# Mutating a minibinder against a Burkholderiaceae site-specific integrase

The starting design was an 80-residue helical minibinder that lay against its target, a site-specific integrase from Burkholderiaceae, mainly through its first two helices. All structures here were computed, and every effect on binding is a judgment from the modelled interface, not a measurement.

Target sequence: MEEDQLGVRSWRLLEDSVLAASRQAYVGHLQSHGYALHTIGHYLASVAHFSRWLTRKRIRLDQIDENLVRQFISVHLPNCDCPGRRKCALNFTRAALKHLLKVLRVDGRIPTTGASVAWHCRRRVKPP

Starting binder: GKLSPRELEELADLIRHVMRDAFEIDPEQVEDDENMEEALEFLDEMEEKYGRENLLEVMRRNFPELFRRYMEYKARKAAQ

This is the structural model for those sequences.
Amino acid sequence: MEEDQLGVRSWRLLEDSVLAASRQAYVGHLQSHGYALHTIGHYLASVAHFSRWLTRKRIRLDQIDENLVRQFISVHLPNCDCPGRRKCALNFTRAALKHLLKVLRVDGRIPTTGASVAWHCRRRVKPP
Amino acid sequence: GKLSPRELEELADLIRHVMRDAFEIDPEQVEDDENMEEALEFLDEMEEKYGRENLLEVMRRNFPELFRRYMEYKARKAAQ
Repeated sequence: MEEDQLGVRSWRLLEDSVLAASRQAYVGHLQSHGYALHTIGHYLASVAHFSRWLTRKRIRLDQIDENLVRQFISVHLPNCDCPGRRKCALNFTRAALKHLLKVLRVDGRIPTTGASVAWHCRRRVKPP
Repeated sequence: GKLSPRELEELADLIRHVMRDAFEIDPEQVEDDENMEEALEFLDEMEEKYGRENLLEVMRRNFPELFRRYMEYKARKAAQ
């Protein structure tokens, strides 16, 4: 495993994006839910991939919502040749970006509208 | 190469959180679930990334029910 607990490469990609100011809040959000730093690094890699796409498309922070995330997952990911792309990453990427939207809303960077939008292909595990 | 005990614990943490968060599967009480096939594909990706012996050790020790599902999946894939 890489010794970079948060992924230096992912951290640097985010630094040059509209998500730069949200990096620490994202890490703190997942840490508060009990995630180890190594695990958060995997989530950050998906967020960094999204941030690279935002930069290439010149998308502003205030344009980020569930519809935009859906475009990334449904259009970009299936046709992506980006380095480090996961083959079976749809649900993982969806989870990583769901956390991102929560963080952006809690921090007031995007509106709270649309927070209840159902995610494609999600099935819930029934509680015991 | 073989992962250290700490690295094996980190891999277990990764699997536990990802199964629950991304796939909504309890890796300790596995039930039939429509997300299971994609979850098993994720584990196959982790086997490729971290090595077969490392992944199987982590799963056998920490997630025996999920481990059985994964081995059945691997057998199905090998038969195709």

On binder helix 1, Asp13 and Leu14 sat by the target's Thr39, Asp21 reached the target's Tyr35, Tyr43 and His99, and Val18 and Ala22 rested on the target's Phe92. Helix 2 ran past the target's Asn91, Cys88 and Arg86 and brought binder Tyr50 to the target's His38 and His42. Each design was built from and compared with the template, meaning the best design so far. All mutations were in the binder.

## Leucine 14 to tyrosine, aspartate 21 to glutamate

This pair was predicted to bind much more weakly. Leu14 had packed against the target's Thr39 and His42, and Asp21 had hydrogen-bonded to its Tyr35, Tyr43 and His99. With both side chains enlarged, no reliable pose emerged, and either could have been responsible.

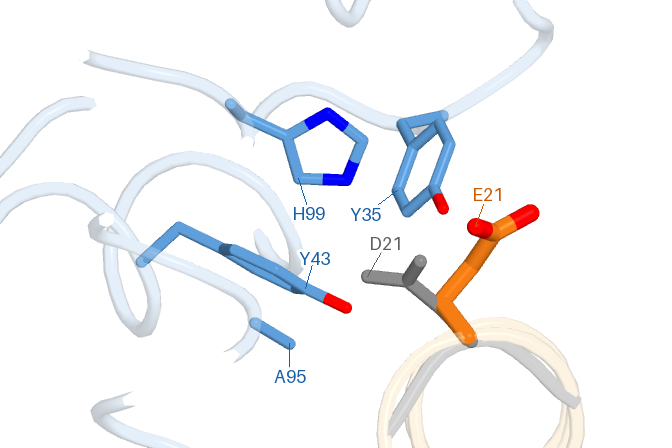
Aspartate 21 to glutamate on the earlier pose, with the old side chain gray, the new one orange and target Tyr35, Tyr43, Ala95 and His99 blue. Dashes in these pictures mark polar contacts in a single prediction; the description keeps to bonds found in a majority of the models.

## Aspartate 13 to glutamate, leucine 14 to glutamine

The predicted effect of these two mutations was strongly negative. Asp13 had hydrogen-bonded to the target's Thr39 and Ala36 backbone, whereas Glu13 held no lasting contact. In a shifted pose, Gln14 bonded to Thr39 and the backbone of Gly34 and Ala36, while binder Lys49 and Tyr50 lost contacts with the target's His42. The new hydrogen bonds apparently could not make up for the original seating.

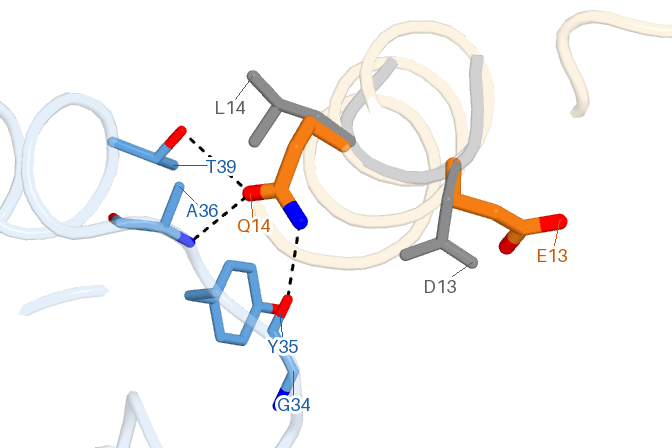
Leucine 14 to glutamine and aspartate 13 to glutamate near target Gly34, Tyr35, Ala36 and Thr39, with the old binder laid onto the new pose.

## Histidine 17 to arginine

Arginine here was predicted to impair binding severely. His17 had lain against the target's Tyr35, and the mutant could not be placed with confidence. Trading a compact ring for a long, charged chain may have unsettled this particular template.

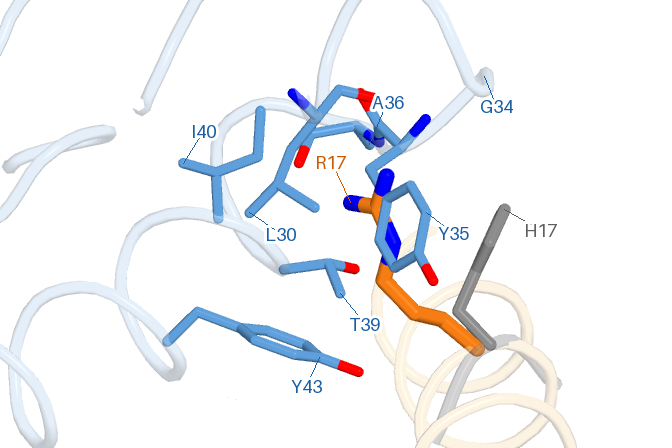
Histidine 17 to arginine on the earlier pose, near target Tyr35, Thr39 and Tyr43.

## Aspartate 21 to leucine

This mutation had a large negative predicted effect and left no dependable pose. Leucine is close to aspartate in shape but has no side-chain oxygens to accept hydrogen bonds from the target's Tyr35, Tyr43 and His99. That polar group of residues probably needed an acceptor.

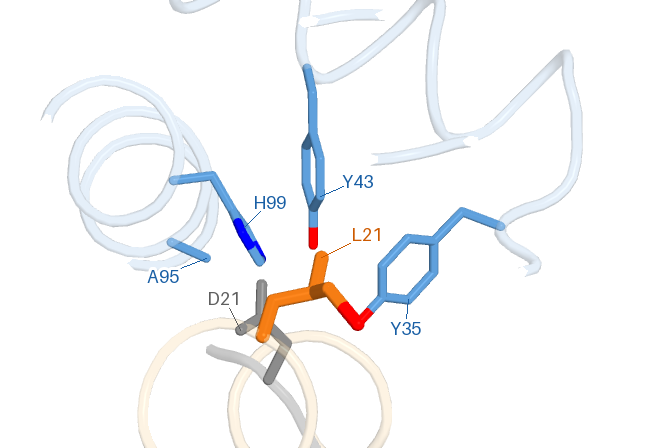
Aspartate 21 to leucine among target Tyr35, Tyr43, Ala95 and His99.

## Leucine 14 to phenylalanine, aspartate 21 to glutamate

Together these were predicted to weaken binding greatly, again without a trustworthy pose. Phenylalanine lacks tyrosine's hydroxyl, so that group alone could not account for both Glu21 designs. Ring bulk beside the target's Thr39 and His42, or the longer acid at 21, remained plausible causes.

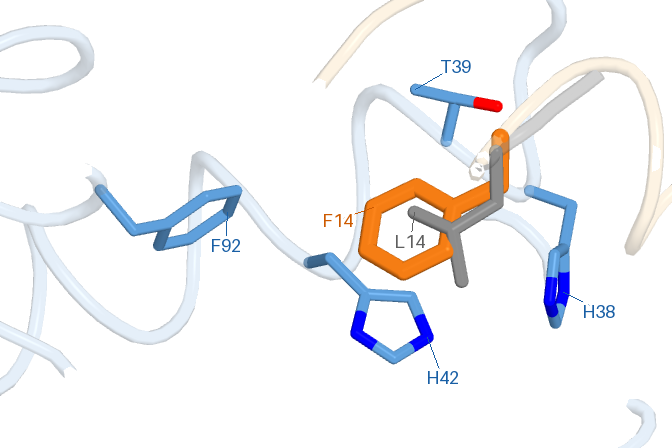
Leucine 14 to phenylalanine on the earlier pose, beside target His38, Thr39, His42 and Phe92.

## Glutamate 7 to lysine

Predicted binding was essentially unchanged by this charge reversal, and the template stayed. Glu7 had been near the target's like-charged Glu3, but Lys7 found no steady partner. Any repulsion at this edge seemed to matter little.

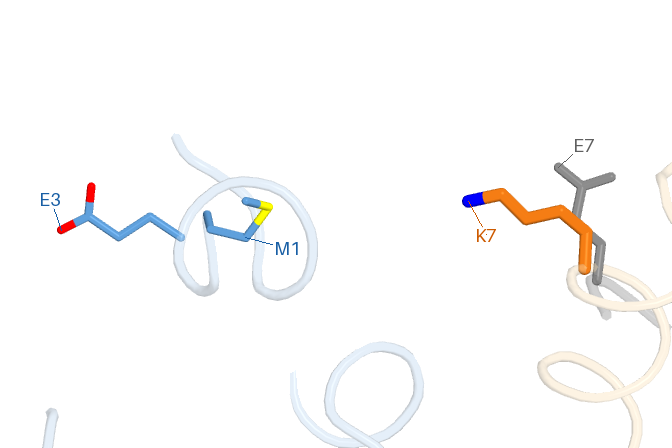
Glutamate 7 to lysine near target Met1 and Glu3.

## Glutamate 10 to arginine

This design was predicted to bind far more weakly. Glu10 had leaned on the target's His38, and with arginine the binder had no well-defined placement. An acid may suit the neighboring histidine better, though added size could also have mattered.

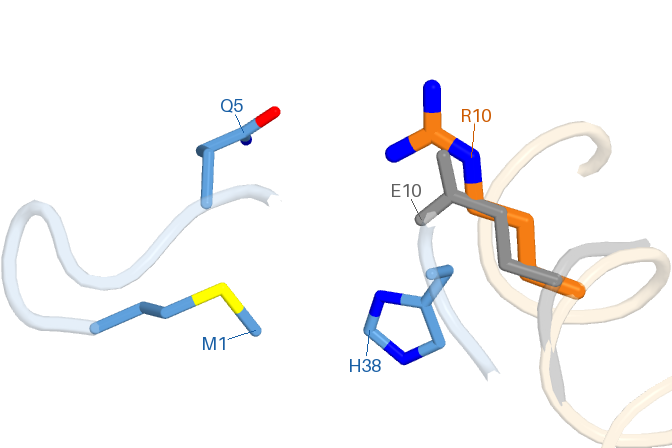
Glutamate 10 to arginine near target Met1, Gln5 and His38.

## Aspartate 21 to lysine, aspartate 33 to histidine

The predicted effect was heavily negative, with no convincing pose. Binder Asp33 lay in a loop without steady target contact, so suspicion fell on Lys21, which put a long hydrogen-bond donor where a short acceptor had been. The pair could not separate the two effects.

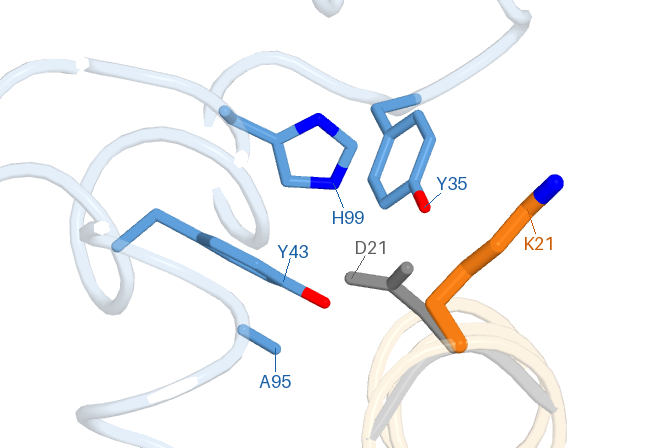
Aspartate 21 to lysine on the earlier pose, among target Tyr35, Tyr43, Ala95 and His99.

## Leucine 14 to glutamine, alanine 22 to glutamine

These two glutamines were predicted to impair binding badly, and the pose became uncertain. Both replaced nonpolar helix 1 residues, one against the target's Thr39 and His42 and the other against its Phe92. Burying amides without good partners could have been costly at either site.

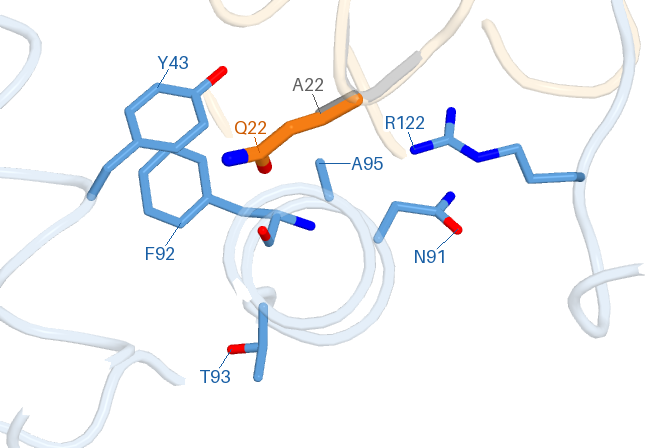
Alanine 22 to glutamine on the earlier pose, near target Tyr43, Asn91, Phe92 and Ala95.

## Aspartate 13 to leucine

Much weaker binding was predicted for this mutation. Leu13 only grazed the target's Thr39, and the hydrogen bonds to Thr39 and the Ala36 backbone were gone, although binder Glu7 gained contact with the target's Met1. Aspartate is well suited to accepting hydrogen bonds at the start of a helix, where Thr39 lies. Neither a nonpolar leucine nor the longer glutamate had reproduced that arrangement.

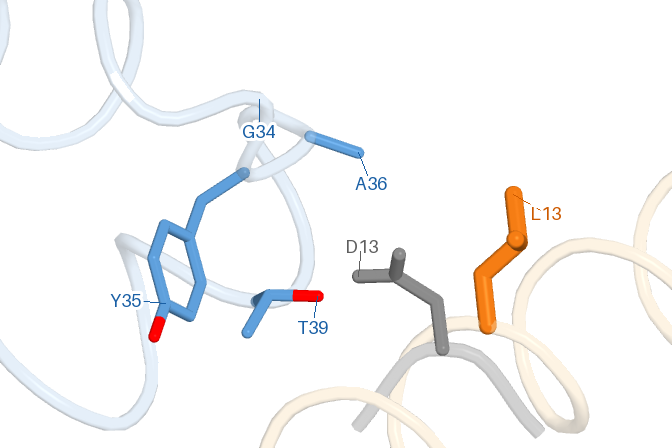
Aspartate 13 to leucine beside target Gly34, Tyr35, Ala36 and Thr39.

## Alanine 22 to glutamine

On its own, this mutation still had a strongly negative predicted effect and gave no reliable pose. Ala22 had touched the target's Phe92 with just a methyl group, and a longer, polar side chain probably did not fit there.

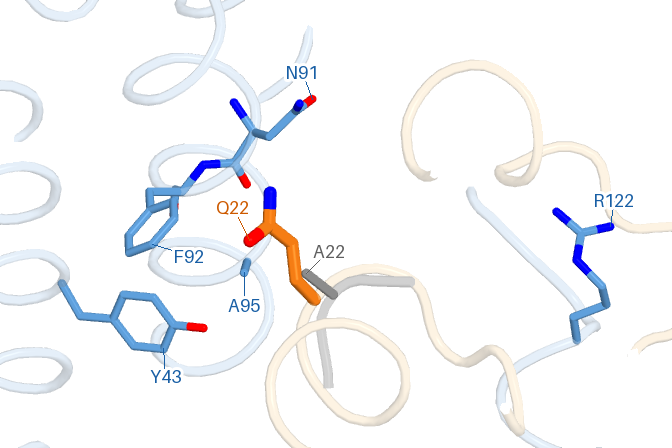
Alanine 22 to glutamine near target Tyr43, Asn91, Phe92 and Ala95.

## Valine 18 to proline

Proline was predicted to bind much more weakly than valine. It kept the contact with the target's Phe92, but the pose moved. Despite some new packing along helix 1, binder Asp13 lost its hydrogen bonds to the target's Ala36 and Thr39. Proline lacks the backbone NH that a helix relies on, so it may have distorted the segment linking Asp13 and Asp21.

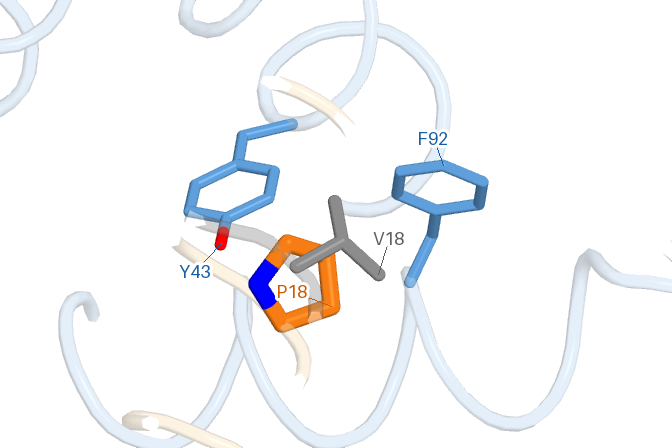
Valine 18 to proline against target Tyr43 and Phe92.

## Leucine 14 to tyrosine

Tyrosine alone was predicted to impair binding sharply. Leucine's packing on the target's Thr39 and His42 gave way to an uncertain pose, suggesting too little room for a rigid ring. This mutation was therefore damaging even without Glu21.

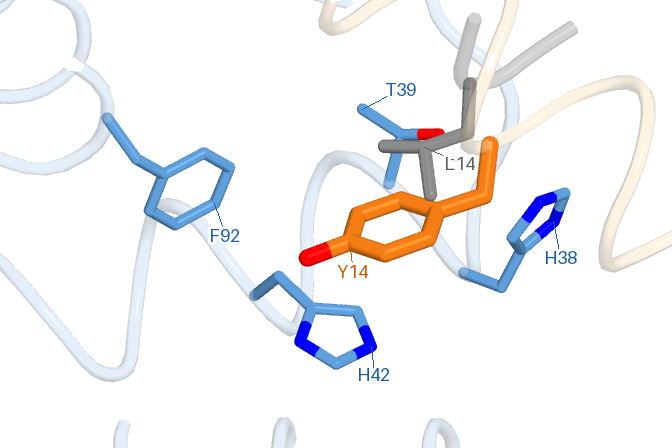
Leucine 14 to tyrosine beside target His38, Thr39, His42 and Phe92.

## Arginine 20 to histidine

This mutation was predicted to improve binding, and the design became the template. Neither side chain held a steady target contact, so direct contacts did not explain it. The pose shifted, adding packing of binder Asp13, Leu14 and Asp21 on the target's Ala36, Phe92 and Ala95, respectively, while binder Glu38 let go of the target's Asn91. A closer seating of helix 1 may have outweighed that loss.

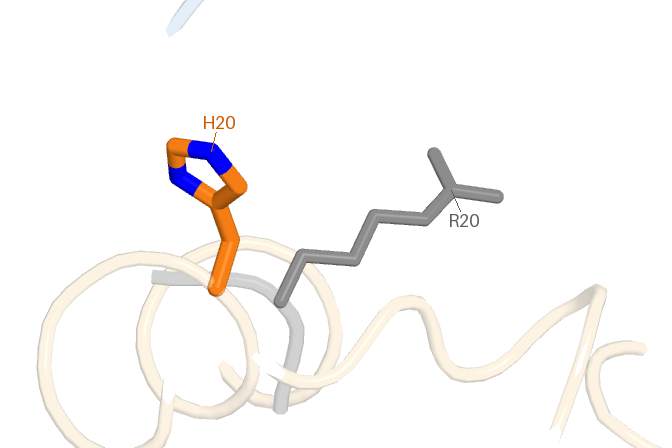
Arginine 20 to histidine, with no target residue near enough to draw.

## Leucine 14 to isoleucine, phenylalanine 23 to tryptophan

On the His20 template, this pair was predicted to bind far more weakly. Ile14 still touched the target's His38, Thr39, His42 and Phe92, and Trp23 met its Asn91 as Phe23 had. However, backbone hydrogen bonds from binder position 14 to Thr39 and from binder Ala22 to the target's Arg94 disappeared. Isoleucine's branching near the backbone or tryptophan's bulk may have nudged the helix.

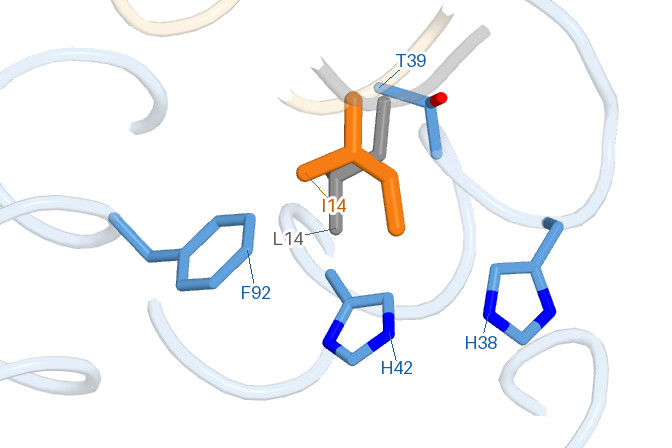
Leucine 14 to isoleucine beside target His38, Thr39, His42 and Phe92.

## Lysine 49 to methionine, tyrosine 73 to phenylalanine

The predicted effect was positive, and both mutations joined His20 in the template. Lys49 on helix 2 had sat near the target's like-charged Arg85, whereas Met49 packed against its Arg86 and Phe92. Swapping repulsion for a flexible, nonpolar contact was a plausible cause. Position 73 on helix 4 had no steady target contact before or after, but an indirect contribution could not be excluded.

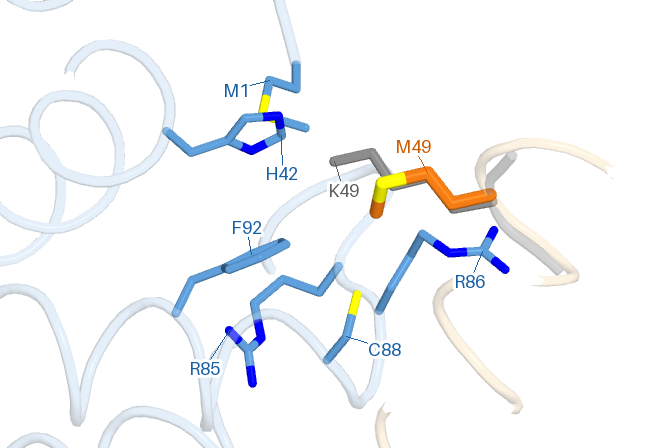
Lysine 49 to methionine near target Arg85, Arg86, Cys88 and Phe92.

## Histidine 17 to arginine, glutamate 45 to glutamine

This design was predicted to bind about as well as the template and was not carried forward. Arg17 kept the contact with the target's Tyr35, added Thr39 and hydrogen-bonded to the backbone of His33 and Gly34. Glu45 had only brushed the target's Lys87 and Cys88, while Gln45 packed on the first and bonded to the backbone of the second. Binder Met46, however, lost contact with the target's Phe92. Arginine 17 had been very costly in the starting design, so its effect evidently depended on the surrounding sequence.

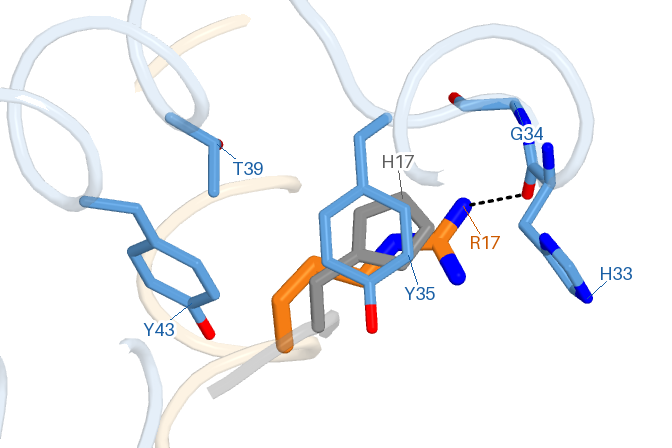
Histidine 17 to arginine near target His33, Gly34, Tyr35 and Thr39.

## Glutamate 45 to glutamine

Alone, this mutation made no clear difference to predicted binding, and the template was kept. Gln45 lay more fully against the target's Lys87 and Cys88, but binder Met46 again parted from the target's Phe92. The gain and the loss may have cancelled.

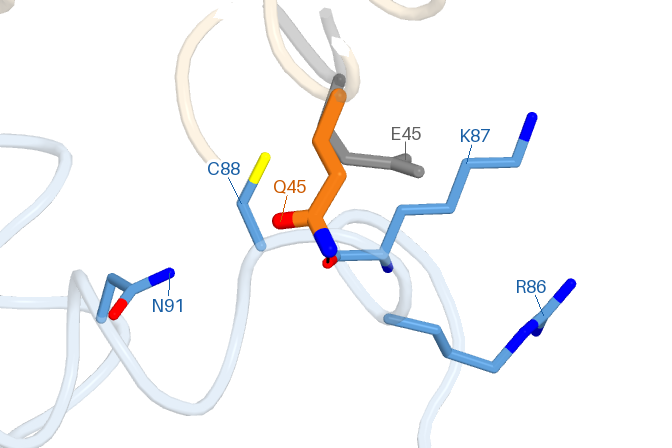
Glutamate 45 to glutamine near target Arg86, Lys87, Cys88 and Asn91.

## The final design and what the target wants

The best design carried arginine 20 to histidine, lysine 49 to methionine and tyrosine 73 to phenylalanine. It had a confidently modelled interface and was predicted to bind much more tightly than the start.

Final binder: GKLSPRELEELADLIRHVMHDAFEIDPEQVEDDENMEEALEFLDEMEEMYGRENLLEVMRRNFPELFRRYMEFKARKAAQ

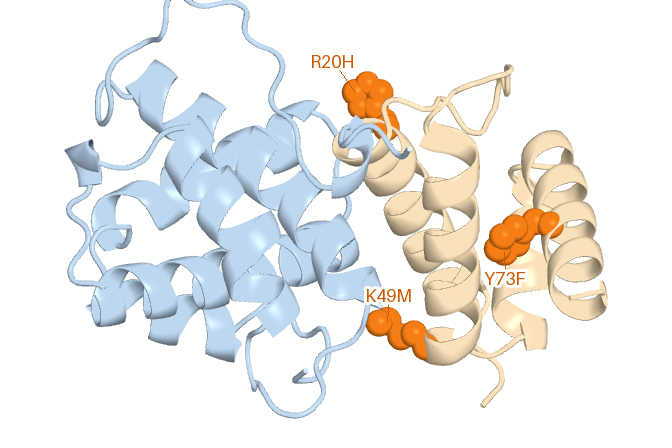
The final complex, with the target pale blue, the binder pale orange and the side chains that differ from the start as orange spheres.

The predictions favored short hydrogen-bond acceptors at two helix 1 positions: Asp13 for the target's Ala36 and Thr39, and Asp21 for its Tyr35, Tyr43 and His99. They also favored nonpolar cover for the target's Phe92, supplied by binder Leu14, Val18, Phe42, Met46 and Met49. Binder Glu10 and Tyr50 met the target's His38, and binder Glu38 formed a salt bridge with its Arg94.

The predictions argued against leucine at binder positions 13 or 21, tyrosine at 14, proline at 18, glutamine at 22 and arginine at 10. Positions 7 and 45 tolerated the changes tried, and 17 depended on context. Overall, they favored keeping helix 1's contact residues, with histidine at 20 and, on the evidence of a paired mutation, a neutral side chain at 49 beside the target's arginines.